Biochemist: The starting design is a 65-residue minibinder against a MobA-like NTP transferase domain-containing protein from Gibbsiella.

Target: MVTVLLLAAGESRRYRAAAGCHKLLAAGPDGQPLFDVSLRRALALGLPVQAVTRPGSPLAARAKIHGCGVTQLASAGLAQSLAAGVAATPDAEGWLILLADMPTVRIETCRRVLAALGQYACVRPVYQGLPGHPVGWRADQREALLALGGEWGARQLMRHVGCHLLPVDDAGCVQDVDLPGDWQAISEGN

Starting design: MEEELAEIFAGSPPIEPERARRLLRLLRELRRKSPEKARRFVRYFRKNRGDYTAEEFERILRAVL

This is the structural model for those sequences.
Amino acid sequence: MVTVLLLAAGESRRYRAAAGCHKLLAAGPDGQPLFDVSLRRALALGLPVQAVTRPGSPLAARAKIHGCGVTQLASAGLAQSLAAGVAATPDAEGWLILLADMPTVRIETCRRVLAALGQYACVRPVYQGLPGHPVGWRADQREALLALGGEWGARQLMRHVGCHLLPVDDAGCVQDVDLPGDWQAISEGN
Amino acid sequence: MEEELAEIFAGSPPIEPERARRLLRLLRELRRKSPEKARRFVRYFRKNRGDYTAEEFERILRAVL
């Protein structure tokens, strides 16, 4: 089965400077933490979920309660987080890469990316010309994904493989929360 | 728009002057057509600074117009 990699190992420095707490623990418009919103979306796909968190993060316990695997890494960026998640899931037939700070990605977008992995080794949604997330990868890309975080970035790999671009009508695939006002602005932009 | 473009490509190889002029013209056209799309576009590339070549940036900009 494809495994969902929920990437949540960011330091949240800008958000913490503005609000005094990690953005993934901050309550959204409906009172739920950002991480929980993204975790629930990942779980709703009915696939194995592997969360990638920082060492000592309270997010690890939240993921474990829901039966998710957890990989802990003092990550320098998304490429290293992705490689760590792939290394931790040797039996996965592919990966769907969900970013925990992108709470408004629709389930339908995720399912369309998953379906396209039947034909393409790499699938990336595009909203109004902008490449977004979640990106999907087939298992035949495992070795290349494991090499990320060293000499290769994810963009370089996508250029080499030729990632299939999937047009979607989902602004959530390019919307992230980085500062305290971002989540409210995303909700009101609908 | 000149400031936004310079910020997006700070630390990248220099953009050829003809390409820089063309990118500025296209960015101004995007803003004229939709201030919201232009703001989203600029925010996207500020966040993804260093991830794209100038050629890729132009290709995406044309796709957004």

How does it sit?

Structural biologist: All structures and binding effects here are computed predictions, not measurements. Binder helices 3 and 4 cover a target loop, Q128 to P131, using R40, F41, Y44, I60 and V64. The binder's R43 and K47 form salt bridges with target D176, while its D51, Y52 and E56 meet target R155 and R159. Residues numbered above 65 always belong to the target.

Biochemist: Y44 rests on target L130 and P131 and hydrogen-bonds to the P131 backbone; Y52 lies against R155. Is the Y44F, Y52L mutant predicted to bind more tightly or more loosely?

Structural biologist: More loosely, so the starting design stays. No reliable pose emerges. Phenylalanine lacks tyrosine's hydroxyl and leucine lacks its flat ring; either loss could matter.

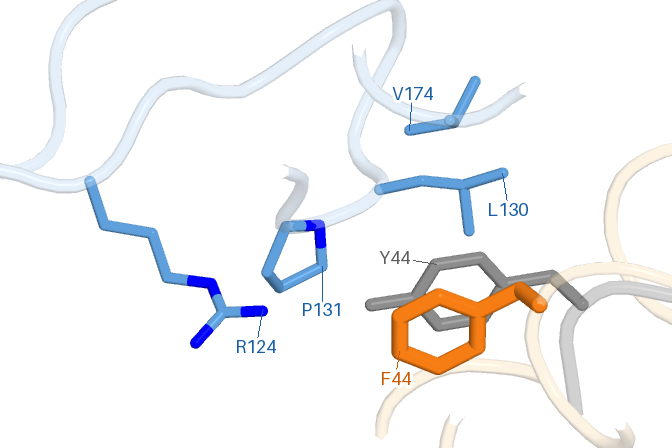
Y44F near target L130 and P131, with the old side chain gray, the new one orange and target residues blue. In every panel, a dashed line is a polar contact in that particular model; only those that persist from model to model count as bonds in the text.

Biochemist: V42 has no lasting target contact, and V64 sits against G129 and L130. Quick check on V42I with V64A: gain, loss, or wash?

Structural biologist: A predicted gain, making this the current lead. I42 stays off the target and A64 only grazes Q128 and G129, but binder K37, R40 and I60 gain packing on Q128, Y127 and L130, respectively. The smaller alanine may let the helices settle against the loop, though I42 could also contribute.

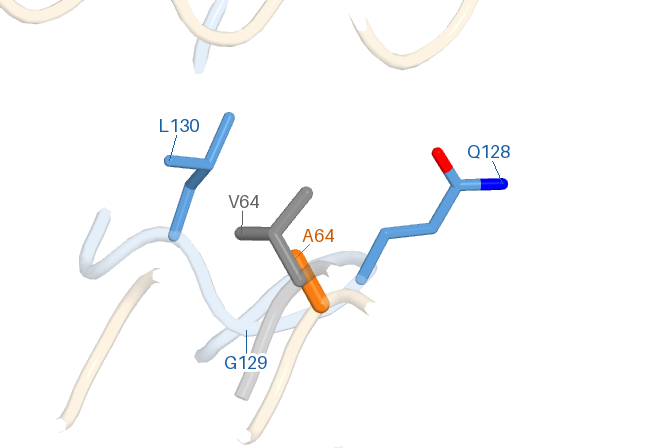
V64A beside target Q128, G129 and L130.

Biochemist: A38 makes no steady contact, and A63 just brushes target G129. Would dropping the A38Y, A63R mutant mean missing a better binder?

Structural biologist: Yes, it is predicted to bind better and becomes the current lead. R63 lies against G129 and hydrogen-bonds to its backbone, and binder E56 picks up packing on R159. Arginine's reach plausibly suits this exposed backbone, although Y38, still off the target, may help indirectly.

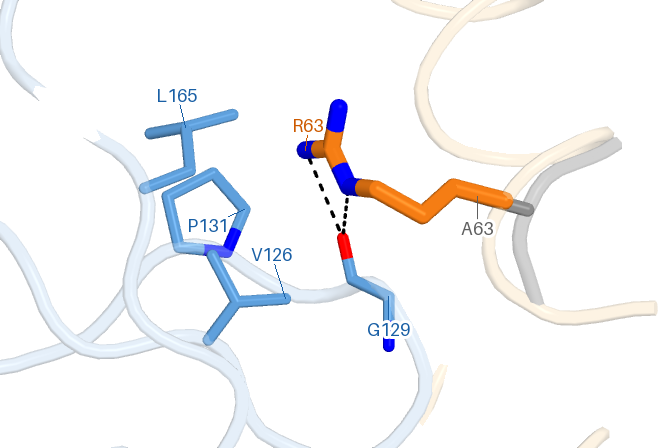
A63R near target V126, G129 and L165.

Biochemist: Y52 leans on target R155, and A64 grazes Q128 and G129. In the model, do Y52E and A64T tighten or loosen the complex?

Structural biologist: They loosen it greatly, leaving no dependable pose. Glutamate may be a poor substitute for a ring against arginine despite its favorable charge, or threonine may restore valine-like bulk beside the loop.

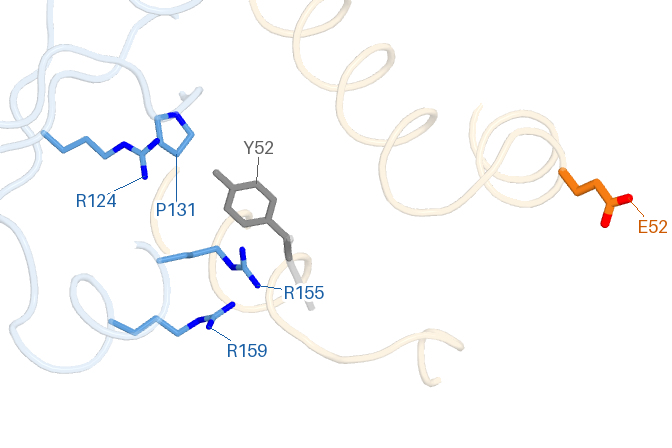
Y52E laid onto the earlier design's pose, near target R155 and R159.

Biochemist: Neither A20 nor N48 of the binder holds a target contact. Is binding tighter or looser with A20R and N48H?

Structural biologist: Tighter in the prediction, so both join the current lead. Neither new residue engages the target steadily, and the contacts don't explain the gain.

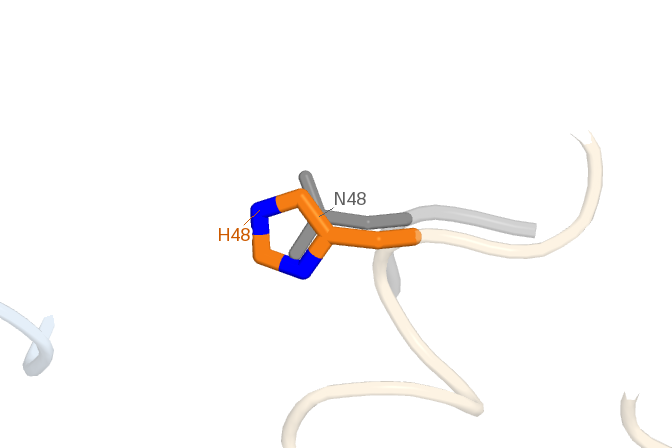
N48H, with no target residue close enough to draw.

Biochemist: K37 rests on target Q128, and E56 forms a salt bridge with R159. K37Y with E56R: gain, loss, or wash?

Structural biologist: A large predicted loss, with no convincing placement. Swapping an acid for a base opposite R159 probably turns attraction into repulsion, though K37Y may share the blame.

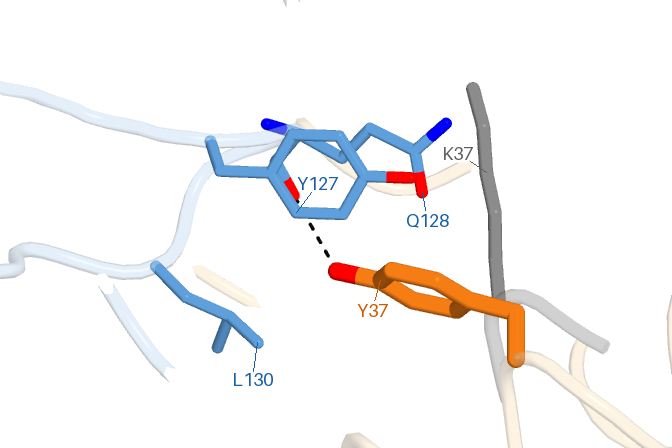
K37Y near target Y127, Q128 and L130.

Biochemist: F41 presses on target L130, which F45 only brushes. Would skipping F41A with F45H cost us a better binder?

Structural biologist: No, predicted binding falls sharply. A41 scarcely reaches L130, and H45 makes no steady contact. Binder I60 also loses L130, Y52 loses R155, and D51 loses its backbone hydrogen bond to R159. The phenylalanines may both cover L130 and brace the wider binding face.

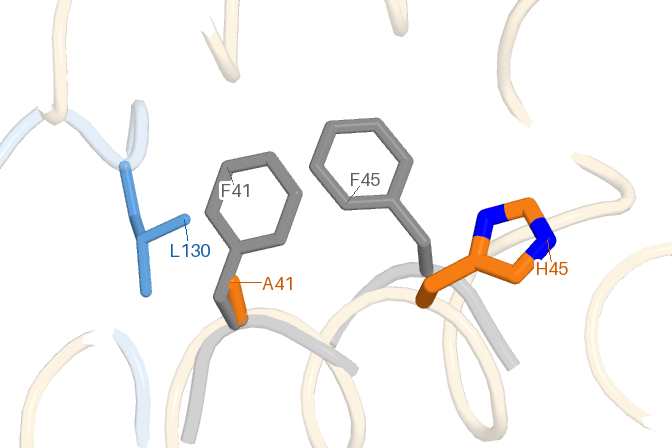
F41A and F45H beside target L130.

Biochemist: R43 by now has no steady contact. K47 pairs with target D176, E56 pairs with R159, and R63 touches G129 and L165. Do R43M, K47F, E56D and R63H together tighten or loosen the modelled complex?

Structural biologist: They loosen it severely, and the binder finds no clear position. Phenylalanine cannot form the D176 salt bridge, and aspartate and histidine both shorten the reach. Any of these could be responsible.

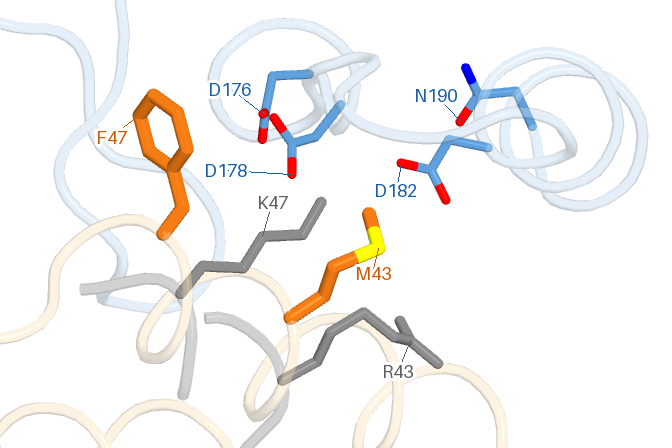
K47F and R43M near target D176, D178 and D182.

Biochemist: With R43 unengaged and A64 skimming target Q128 and G129, does the R43M, A64S mutant bind more tightly or more loosely?

Structural biologist: Neither; predicted binding is about the same, and the current lead stays. M43 makes no steady contact, while S64 hydrogen-bonds to the Q128 backbone. Unless the effects cancel, R43 seems dispensable and a small polar residue tolerable at 64.

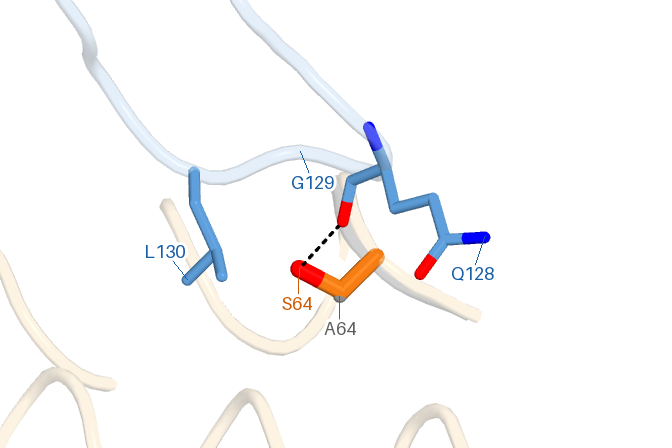
A64S beside target Q128, G129 and L130.

Biochemist: R40 lies across target Y127 and L130 and hydrogen-bonds to Q128; F41 also covers L130. R40Y with F41Y: gain, loss, or wash?

Structural biologist: A heavy computed loss, without a trustworthy pose. A rigid ring may not reproduce arginine's mix of packing and hydrogen bonding, and a hydroxyl at 41 may be costly to bury against leucine.

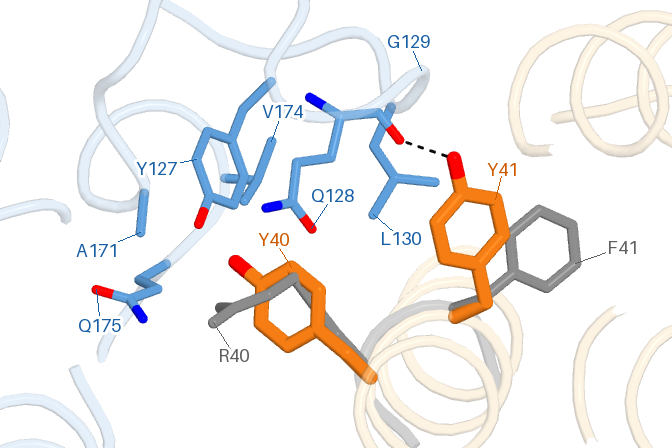
R40Y and F41Y near target Y127, Q128 and L130.

Biochemist: E56 packs and pairs with target R159, while A64 skims the loop. If I drop E56D with A64P, do I miss a better binder?

Structural biologist: No, expected binding is far weaker. D56 bridges to both R155 and R159, and binder F45 and K47 gain packing. However, P64 has no steady contact, D51 loses its R155 salt bridge and R159 hydrogen bond, and I60 leaves L130. Proline may distort helix 4, or the shorter acid may draw the arginines away from D51.

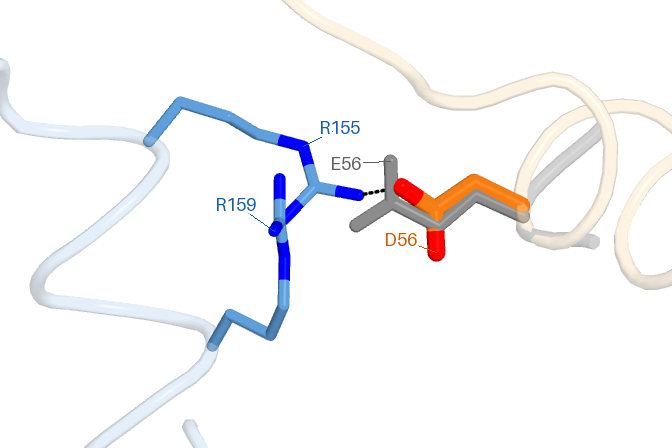
E56D beside target R155 and R159.

Biochemist: Y44 covers target L130, P131 and V174 and bonds to the P131 backbone, as R63 does to that of G129. Do Y44R and R63K tighten or loosen the modelled complex?

Structural biologist: They loosen it greatly, and its geometry becomes uncertain. Arginine probably suits that hydrophobic patch poorly, and lysine may not replace R63's hold on the backbone.

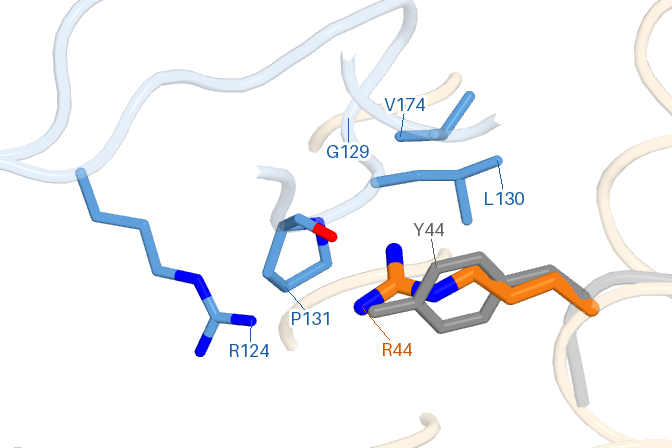
Y44R laid onto the earlier design's pose, near target L130, P131 and V174.

Biochemist: K47 pairs with target D176. D51 has a salt bridge to R155 and backbone hydrogen bonds to R155 and R159. Is K47R with D51W tighter or looser than the current lead?

Structural biologist: Much looser, by prediction. R47 keeps the salt bridge, but W51 merely brushes R155 and M158, the binder shifts, and Y52 comes off R155. That suggests losing the small acid is the main problem, although neither mutation is isolated.

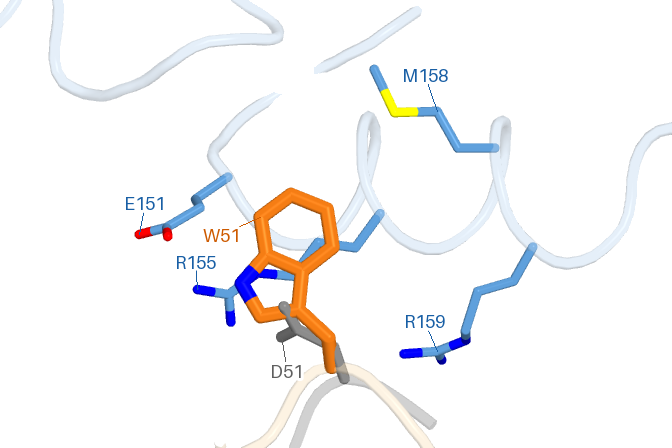
D51W near target R155, M158 and R159.

Biochemist: K37 and R40 contact the target loop around Q128, K47 pairs with D176, and Y52 rests on R155. K37Q, R40K, K47L and Y52W: gain, loss, or wash?

Structural biologist: A large predicted loss, with no settled binding mode. Leucine cannot pair with D176, lysine lacks arginine's flat head, and tryptophan may crowd R155. Their effects can't be separated.

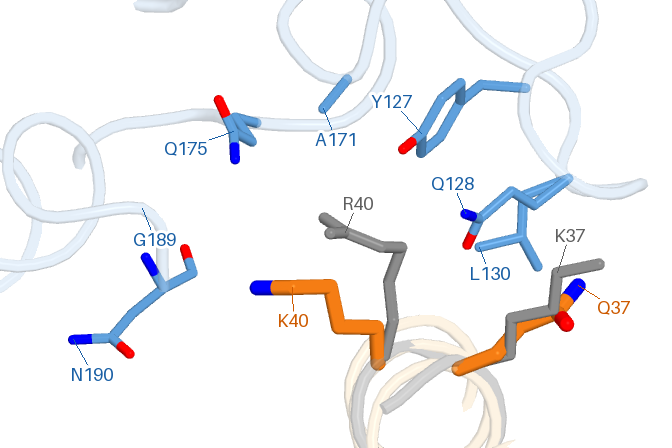
R40K and K37Q laid onto the earlier design's pose, near target Y127, Q128 and L130.

Biochemist: F41 and Y44 share target L130, and Y44 also reaches P131 and V174. Would leaving out F41M with Y44L mean missing a better binder?

Structural biologist: No, computed binding drops steeply, and no pose is reliable. Both replacements are hydrophobic, so this patch seems to need more than that, perhaps aromatic shape or tyrosine's hydrogen bond.

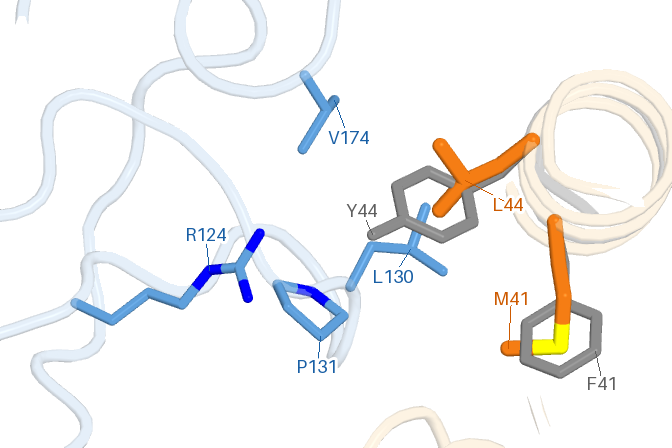
Y44L and F41M laid onto the earlier design's pose, near target L130, P131 and V174.

Biochemist: Binder K37 rests on target Q128, while binder L23, R49 and R59 have no steady target contact. Do L23F, K37R, R49K and R59A tighten or loosen the modelled complex?

Structural biologist: They tighten it, and this mutant becomes the current lead. R37 still lies against Q128, and the others remain unengaged. Arginine might fit there better, or the other mutations might stabilize the fold, but the contacts don't settle it.

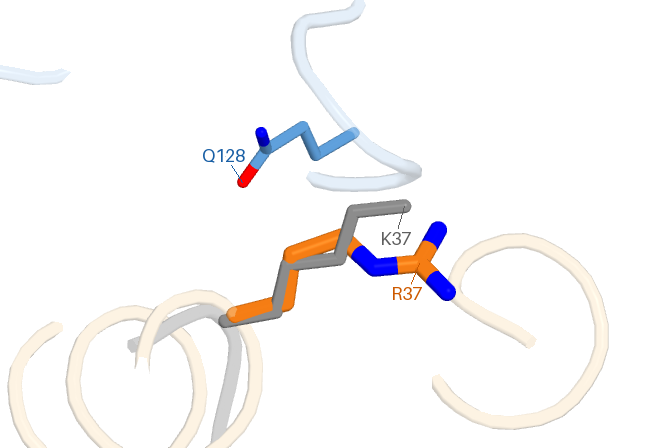
K37R beside target Q128.

Biochemist: Which design comes out best overall?

Structural biologist: That one, which is predicted to bind far better than the start. It carries A20R, L23F, K37R, A38Y, V42I, N48H, R49K, R59A, A63R and V64A.

Final design: MEEELAEIFAGSPPIEPERRRRFLRLLRELRRKSPERYRRFIRYFRKHKGDYTAEEFEAILRRAL

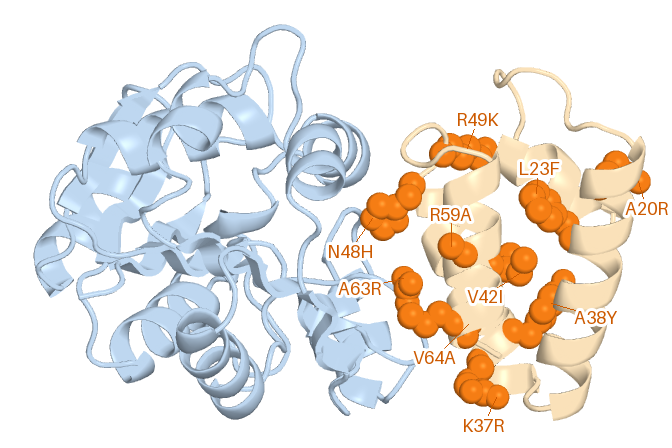
The final complex, with the target pale blue, the binder pale orange and side chains that differ from the start as orange spheres.

Biochemist: So what does this target want from a binder?

Structural biologist: The predictions favor a hydrophobic center of F41, Y44 and I60 over target L130 and P131, with the tyrosine hydrogen-bonding to the backbone. Around it, they favor arginines at binder positions 37, 40 and 63 along the target loop, and a small residue, alanine or serine, at 64. On the flanks, they favor a positive residue at 47 for target D176, and D51, aromatic Y52 and E56 against target R155 and R159.

They disfavor replacing the central aromatics, even conservatively, putting positive charge opposite R159, adding bulk at 51, or placing proline at 64. Every mutant combines mutations, so these preferences for single positions remain inferences.